# Fitting an antibody to ribosomal protein uS8

The site on bacterial small ribosomal subunit protein uS8 posed a problem of mixed chemistry. Basic and acidic side chains lay beside small hydrophobic patches and loop backbone, so an antibody Fv had to cover greasy surface without stranding polar groups. Everything said here about binding comes from computed structures, not measurements.

Target: MTKAKLGTVNFPVGDFLIKIKNASMATKKEVETRPTKQSVAISEVLKKEGFLESYKIEDGILKVRLAFRSKKPVLLGLKIVSTPGLRIYFDIKGIEKKRSPSIYLINSSRGVITSKKAIKDRIGGEIIAEVW

Starting Fv: VH: QVQLVESGGGVVQPGRSLRLSCAASGFTISEEFMHWVRQTTGKGLEWVAIILSFPVKTYYADSVKGRLTISRDNSKNTLYLQMNSLRVEDTALYYCARADDDSDSIPDAFAIWGQGTMVTVSS VL: DIQMTQSPSTLSASVGDRVTITCRASQSVSNYLAWYQQKPGKAPNLLIYKASNLQSGVPSRFSGSGSGTEFTLTISSLQPDDFATYYCQQNARWSTFGQGTRVEIK

Structure prediction before any mutation:
């Protein structure tokens, strides 16, 4: 099986997120991917939210270490929302309707941010993924 | 129009310092990964350093680690390379560069270059 | 370190010729390979990224192919503007450039 998770199209952000999801489900601590604006920004946001213990770029490779609490991963689930074949955009009203305890990762004009920050800063954007 | 213009090069003695500048126009430098790349007749093209847009982090080639420092001044839309403890092998034409990032694509290739500024380290 | 070796180092050709330049990596770089053209006194100019994608504004006579460790840049019909030096670059692990191929007028 290849790393093309959502059909045959090239989807590097999705591939990275699936690696994180799979590592969490398998109780694995580390994931590697290429450093890009999106992969690094997602890693920073997930670290700030407590889902990752750390990340670093070493020898040109982004290495991500998942956070664990009581031997269980902090990241319990991840759902990719936008795909190359279907991009999902919410304005502030759309984001505010999401009263879930989940965190949404949003690709905005200011980079990758959480749904909480999007509401605070009144910025809409493309919904990358839901994380809980 | 997107443009990068380097300056600050010159002839210096080994062990001295020099600061290179790269003025950006047509885009906001703090929103991009920015690089320095140098070129010599001996080693050809060599990647030197990167500064990330977010979070702000810097990374360096092993050959320059601890001696060269990449930074930027967002208010001047300018990238810098502080060069300390210069060696003869640092003699090169120094370019700043940016990858072409049309959202969701992942080219790390350098689509935007300045014209370069020459640094010569000799006695 | 991933070493990049180009061949030939120098190539003499006439306008209209089909020109082929090769680039070999010391270990696999997947498709993370770019090609640049550089003329004297100018910065490198990106031609091809991800092995085979033509950069915007580059004439269609340029094409790239290959993956893993062996890559080829082809100019289908050499034009006067194409006499220059060409470099390959891997960007799978930071960046390493080939030593260059100078294309000269015959």
């Amino acid at each position: 099986m290849t790393k093309a998770k959502l059909g045959t199209v090239n989807f590097p952000v999705g591939d990275f997120l699936i690696k994180i999801k799979n590592a969490s489900m398998a109780t694995k601590k580390e994931v590697e991917t290429r450093p890009t604006k999106q992969s690094v920004a997602i890693s920073e946001v997930l670290k700030k939210e407590g889902f990752l213990e750390s990340y670093k770029i070493e020898d040109g490779i982004l290495k991500v270490r998942l956070a664990f609490r009581s031997k269980k991963p902090v990241l319990l689930g991840l759902k990719i929302v936008s795909t190359p074949g279907l991009r999902i955009y919410f304005d502030i009203k759309g984001i505010e309707k999401k009263r879930s305890p989940s965190i949404y990762l949003i690709n905005s004009s200011r980079g990758v941010i959480t749904s909480k920050k999007a509401i605070k800063d009144r910025i809409g954007g493309e919904i990358i993924a839901e994380v809980w | 129009q997107v443009q990068l213009v380097e300056s600050g090069g010159g002839v210096v003695q080994p062990g001295r310092s020099l600061r290179l500048s790269c003025a950006a126009s047509g885009f906001t430098i703090s929103e991009e990964f920015m690089h320095w790349v140098r070129q010599t007749t001996g080693k050809g093209l060599e990647w030197v350093a990167i500064i990330l847009s977010f979070p702000v982090k810097t990374y360096y080639a092993d050959s320059v680690k601890g001696r060269l420092t990449i930074s930027r001044d967002n208010s001047k839309n300018t990238l810098y390379l502080q060069m300390n403890s210069l060696r003869v092998e640092d003699t090169a034409l120094y370019y700043c560069a940016r990858a072409d990032d049309d959202s969701d694509s992942i080219p790390d290739a350098f689509a935007i270059w300045g014209q370069g500024t020459m640094v010569t380290v000799s006695s | 370190d991933i070493q990049m070796t180009q061949s030939p180092s120098t190539l003499s050709a006439s306008v209209g010729d089909r020109v082929t330049i090769t680039c070999r990596a010391s270990q696999s770089v997947s498709n993370y390979l770019a090609w640049y053209q550089q003329k004297p006194g100018k910065a490198p100019n990106l031609l091809i990224y991800k092995a085979s994608n033509l950069q915007s504004g580059v004439p269609s006579r340029f094409s790239g192919s290959g993956s893993g460790t062996e890559f080829t840049l082809t100019i289908s019909s050499l034009q006067p503007d194409d006499f220059a030096t060409y470099y390959c670059q891997q960007n799978a692990r930071w960046s390493t450039f080939g030593q260059g191929t100078r294309v000269e007028i015959k």

Residues are numbered sequentially along each chain. Each design was compared with the template, the best design up to that point.

## The heavy chain near target Lys37

The first replacement, heavy-chain E32D, shortened a glutamate that formed a salt bridge with target Lys37. Predicted affinity was about the same, and the template stayed. Asp32 kept the bridge, suggesting that the flexible lysine could reach either acid.

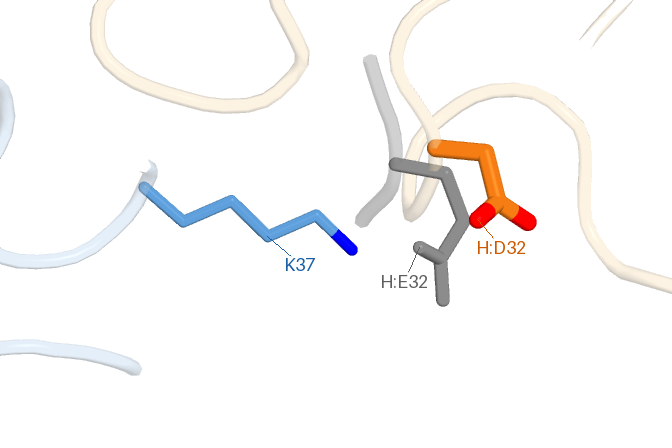
Heavy-chain E32D beside target Lys37, with the old side chain gray, the new one orange and target residues blue. Dashes in these pictures mark polar contacts in a single prediction; only those that persist from model to model count as bonds in the text.

Heavy-chain F33H and S53R came together. Phe33 had rested against target Thr36 and Lys37, while Ser53 only grazed Lys37. This design was far less likely to bind, by the model, and was dropped. It had no reliable pose. A more polar ring or a positive charge near the lysine could have been responsible.

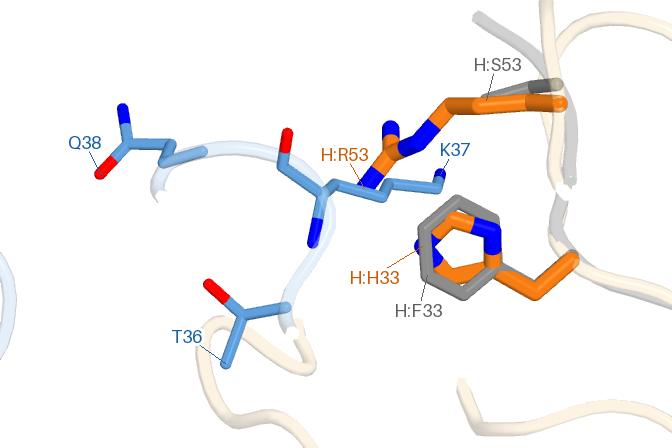
Heavy-chain F33H and S53R with target Thr36, Lys37 and Gln38.

## CDR-H3 and CDR-H2

Heavy-chain P107L replaced a CDR-H3 proline that had no lasting contact with the target. Predicted affinity rose, and this became the template. Leu107 lay against target Arg34, Pro35 and Gly60 and made a backbone hydrogen bond to Arg34. Heavy-chain Ile106 also reached target Val40, although the Glu32 salt bridge was lost. Leucine probably helped by adding nonpolar surface and freeing the backbone from proline's ring.

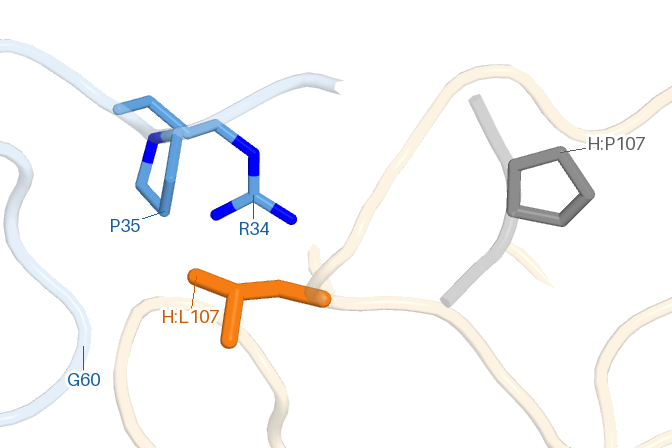
Heavy-chain P107L with target Arg34, Pro35 and Gly60.

Next came heavy-chain P55S and S105V. Pro55 had sat on target Val40 and Glu44, and Ser105 had brushed Arg34, Pro35 and Thr36. Predicted affinity fell sharply, so neither was kept. Both new residues made only glancing contact. The Glu32 bridge returned and new contacts formed with target Ile57, but heavy-chain Phe54, Ile106 and Leu107 each lost some packing. Either replacement may have loosened the fit.

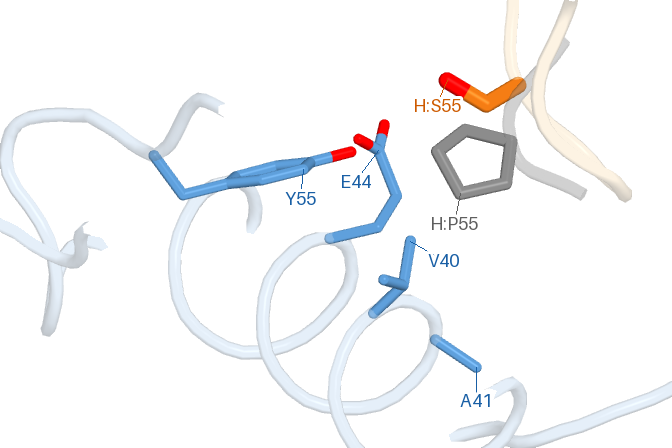
Heavy-chain P55S with target Val40, Ala41, Glu44 and Tyr55.

Heavy-chain K57L and I106R altered a lysine lying against target Tyr55 and an isoleucine covering Pro35, Thr36 and Val40. Predicted affinity was higher, and the pair entered the template. The pose shifted, leaving Leu57 just touching Tyr55 and Arg106 without a steady partner. Heavy-chain Glu31 and Glu32 engaged target Lys37 and Phe33 met Thr36, while Asp104 and Leu107 lost backbone hydrogen bonds. These trades did not clearly explain the gain.

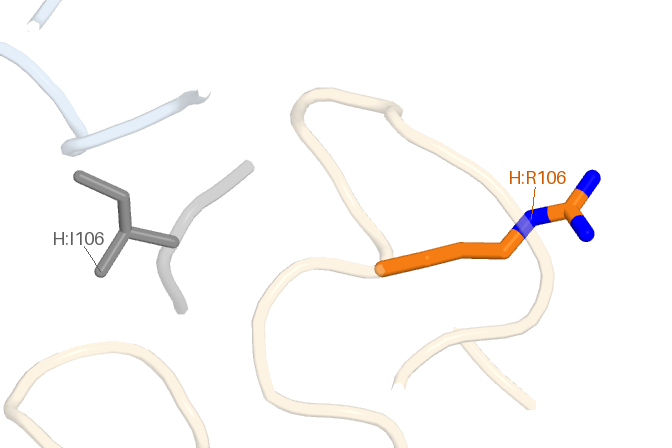
Heavy-chain I106R, with no target residue close enough to be drawn.

Heavy-chain T28A and R106V changed two residues that lacked steady target contacts. Predicted affinity hardly moved, and the template was retained. Ala28 stayed clear of the target. In a shifted pose, Val106 covered target Pro35 and Thr36 and hydrogen-bonded to Pro35, backbone to backbone. The Asp104 and Leu107 hydrogen bonds returned, but lost packing on target Pro12, Thr36 and Val40 may have offset them.

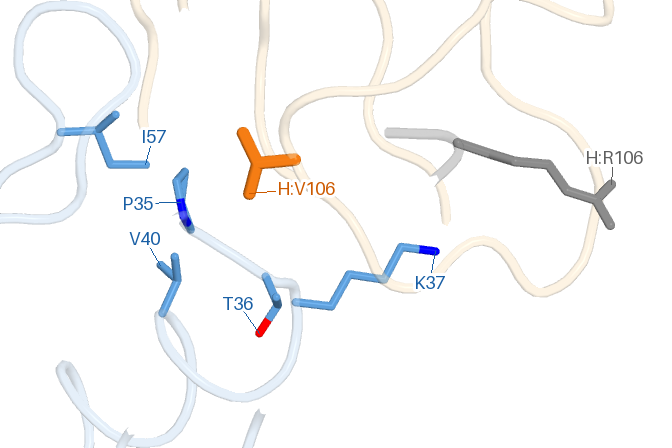
Heavy-chain R106V with target Pro35, Thr36, Lys37, Val40 and Ile57.

## Around the heavy-chain aromatic rings

Heavy-chain F33V removed the ring lying on target Thr36 and Lys37. By the model, the design was much less likely to bind, and it was discarded. No dependable pose emerged. Valine was probably too short to cover the lysine's hydrocarbon stem.

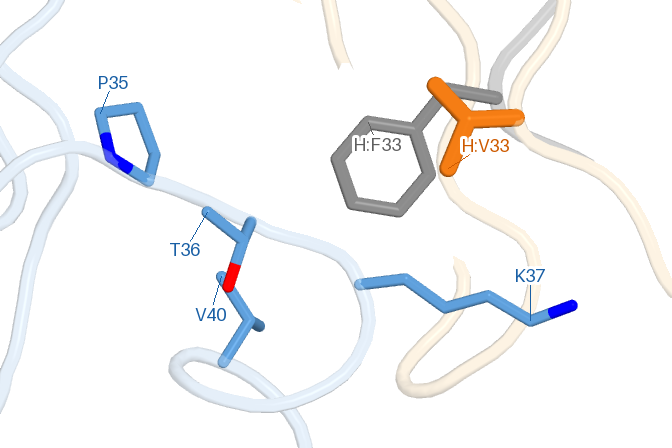
Heavy-chain F33V with target Pro35, Thr36, Lys37 and Val40.

Heavy-chain L52Y and D104T replaced a leucine touching target Val40 and an aspartate resting on Pro12. Predicted affinity was lower, and the template stood. Tyr52 spread across target Pro35, Val40 and Ile57, and light-chain Lys50 gained a hydrogen bond to Asn10, but Thr104 only skimmed Asn10 and Pro12. Losing the acid or crowding in the tyrosine may have outweighed the added contacts.

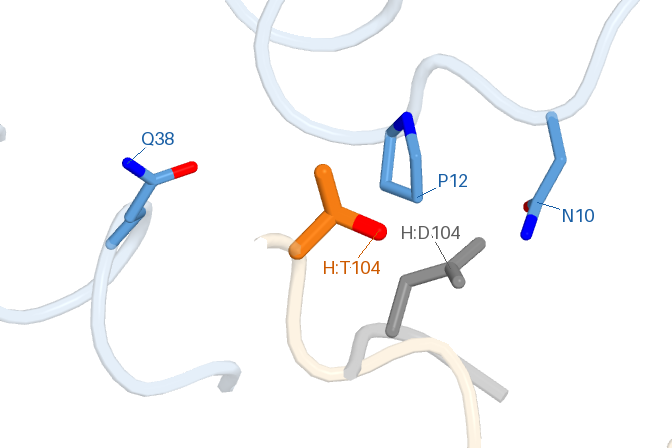
Heavy-chain D104T with target Asn10, Pro12 and Gln38.

Heavy-chain F33N put a small amide where the ring met target Thr36 and Lys37. Predicted affinity fell steeply, and the replacement was rejected. The model could not place the antibody with confidence, consistent with a need for nonpolar bulk here.

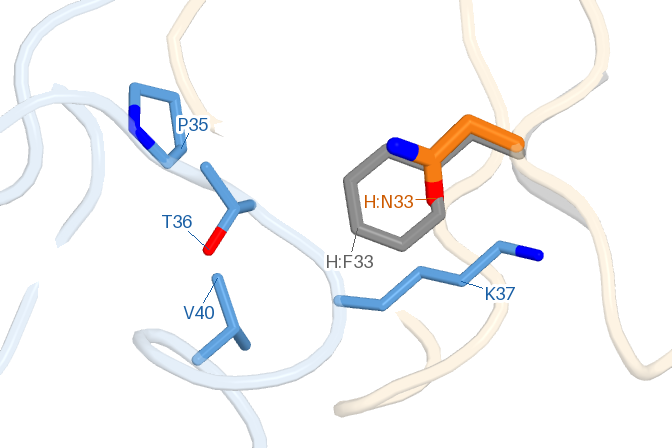
Heavy-chain F33N with target Pro35, Thr36, Lys37 and Val40.

Heavy-chain F33I changed the same ring, alongside L107P, which restored proline where leucine now lightly touched target Arg34, Pro35 and Thr36. This design was less likely to bind, by the model, and was set aside. Ile33 kept contact with Lys37 but not Thr36, and Pro107 lay against Arg34. Isoleucine may have partly stood in for the ring, though the two effects could not be separated.

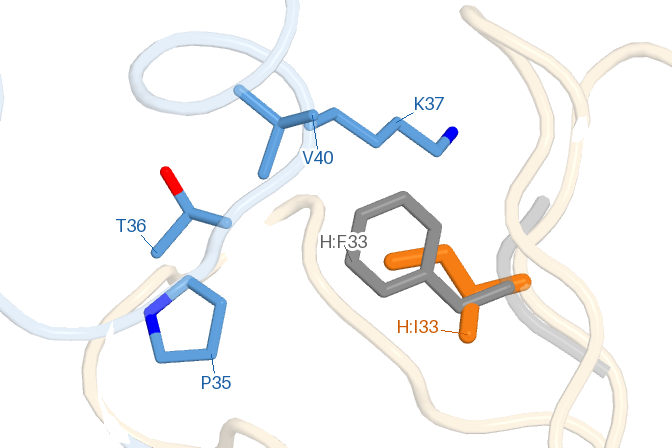
Heavy-chain F33I with target Pro35, Thr36, Lys37 and Val40.

Heavy-chain F54S took away the ring covering target Ala41 and Glu44. Predicted affinity was far lower, so Phe54 stayed. The pose became uncertain, presumably because serine left that face of the helix uncovered.

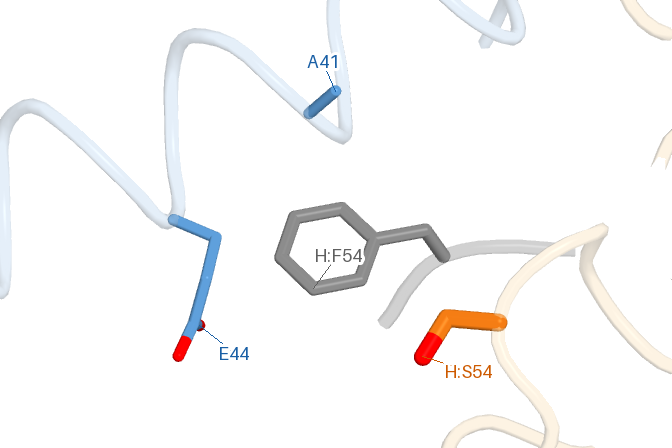
Heavy-chain F54S with target Ala41 and Glu44.

## Where CDR-H3 meets the light chain

Heavy-chain D104M was paired with light-chain A92V. Asp104 had contacted target Pro12, and Ala92 had grazed Arg34, Gly60 and Ile61. The model made this design far less likely to bind, and it went no further. Without a trustworthy pose, the lost charge and the added bulk both remained possible causes.

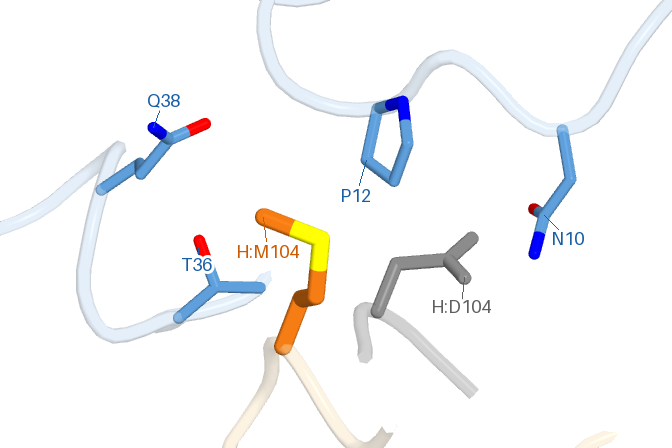
Heavy-chain D104M with target Asn10, Pro12, Thr36 and Gln38.

Heavy-chain S105E and R106V replaced neighbors with no stable hold on the target. Predicted affinity rose, making this the template. The pose shifted, Glu105 formed a salt bridge with target Arg34, and Val106 again packed on Pro35 and Thr36 with its backbone bonded to Pro35. Asp104 and Leu107 regained their hydrogen bonds, while Glu31, Phe33 and Leu52 each lost a contact. Since R106V with T28A had been neutral, the new charge pair was the likeliest source of the gain.

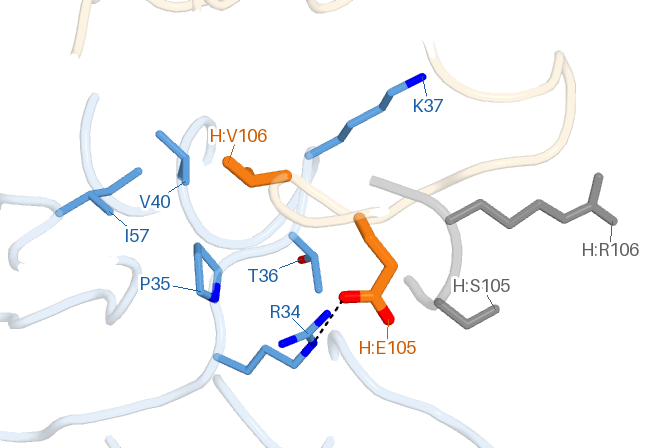
Heavy-chain S105E and R106V with target Arg34, Pro35, Thr36 and Lys37.

Light-chain N91Y enlarged a residue that made a backbone hydrogen bond to target Arg34. Predicted affinity was essentially unchanged, and Asn91 was kept. Tyr91 preserved the bond, which probably depended little on the side chain. Light-chain Ala92 added a hydrogen bond to Arg34 and heavy-chain Leu107 met Pro35, without evident benefit.

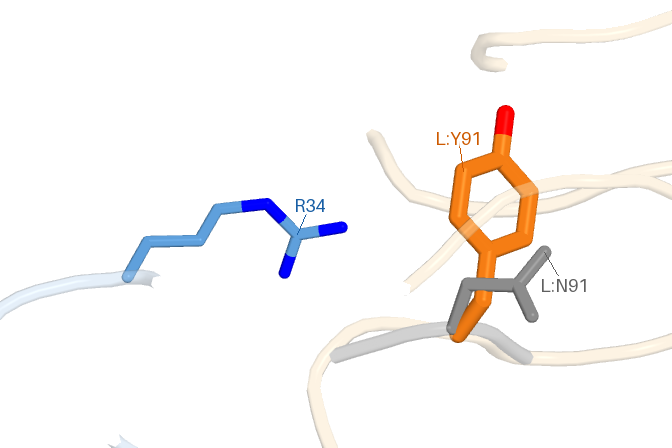
Light-chain N91Y beside target Arg34.

## The whole interface

The best design carried heavy-chain K57L, S105E, I106V and P107L. Its predicted affinity was far higher than at the start, and its modelled interface was confident.

Final Fv: VH: QVQLVESGGGVVQPGRSLRLSCAASGFTISEEFMHWVRQTTGKGLEWVAIILSFPVLTYYADSVKGRLTISRDNSKNTLYLQMNSLRVEDTALYYCARADDDSDEVLDAFAIWGQGTMVTVSS VL: DIQMTQSPSTLSASVGDRVTITCRASQSVSNYLAWYQQKPGKAPNLLIYKASNLQSGVPSRFSGSGSGTEFTLTISSLQPDDFATYYCQQNARWSTFGQGTRVEIK

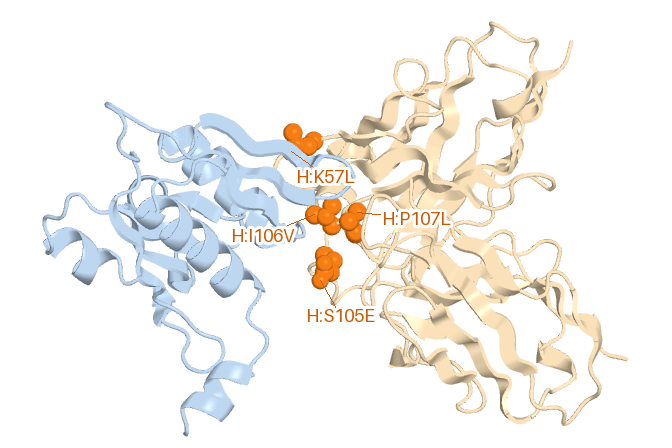
The final complex, with the target pale blue, the antibody pale orange and side chains differing from the start as orange spheres.

The predictions favored a CDR-H3 running along target Arg34 to Lys37, held by backbone hydrogen bonds, with an acid at heavy-chain 105 facing Arg34 and aliphatic side chains at 106 and 107. They favored phenylalanine at heavy-chain 33 against target Lys37 and at 54 against Ala41, while either acid served at 32. Heavy-chain Leu57 met target Tyr55. Heavy-chain Tyr59 and light-chain Trp94 covered target Ile57, and light-chain Arg93 paired with Asp59, though these three were never varied.

The clearest thing to avoid was a small or polar residue in place of either phenylalanine. Replacing heavy-chain Pro55 or Asp104 also looked unfavorable, but was tested only in pairs. Added contacts alone did not reliably raise predicted affinity.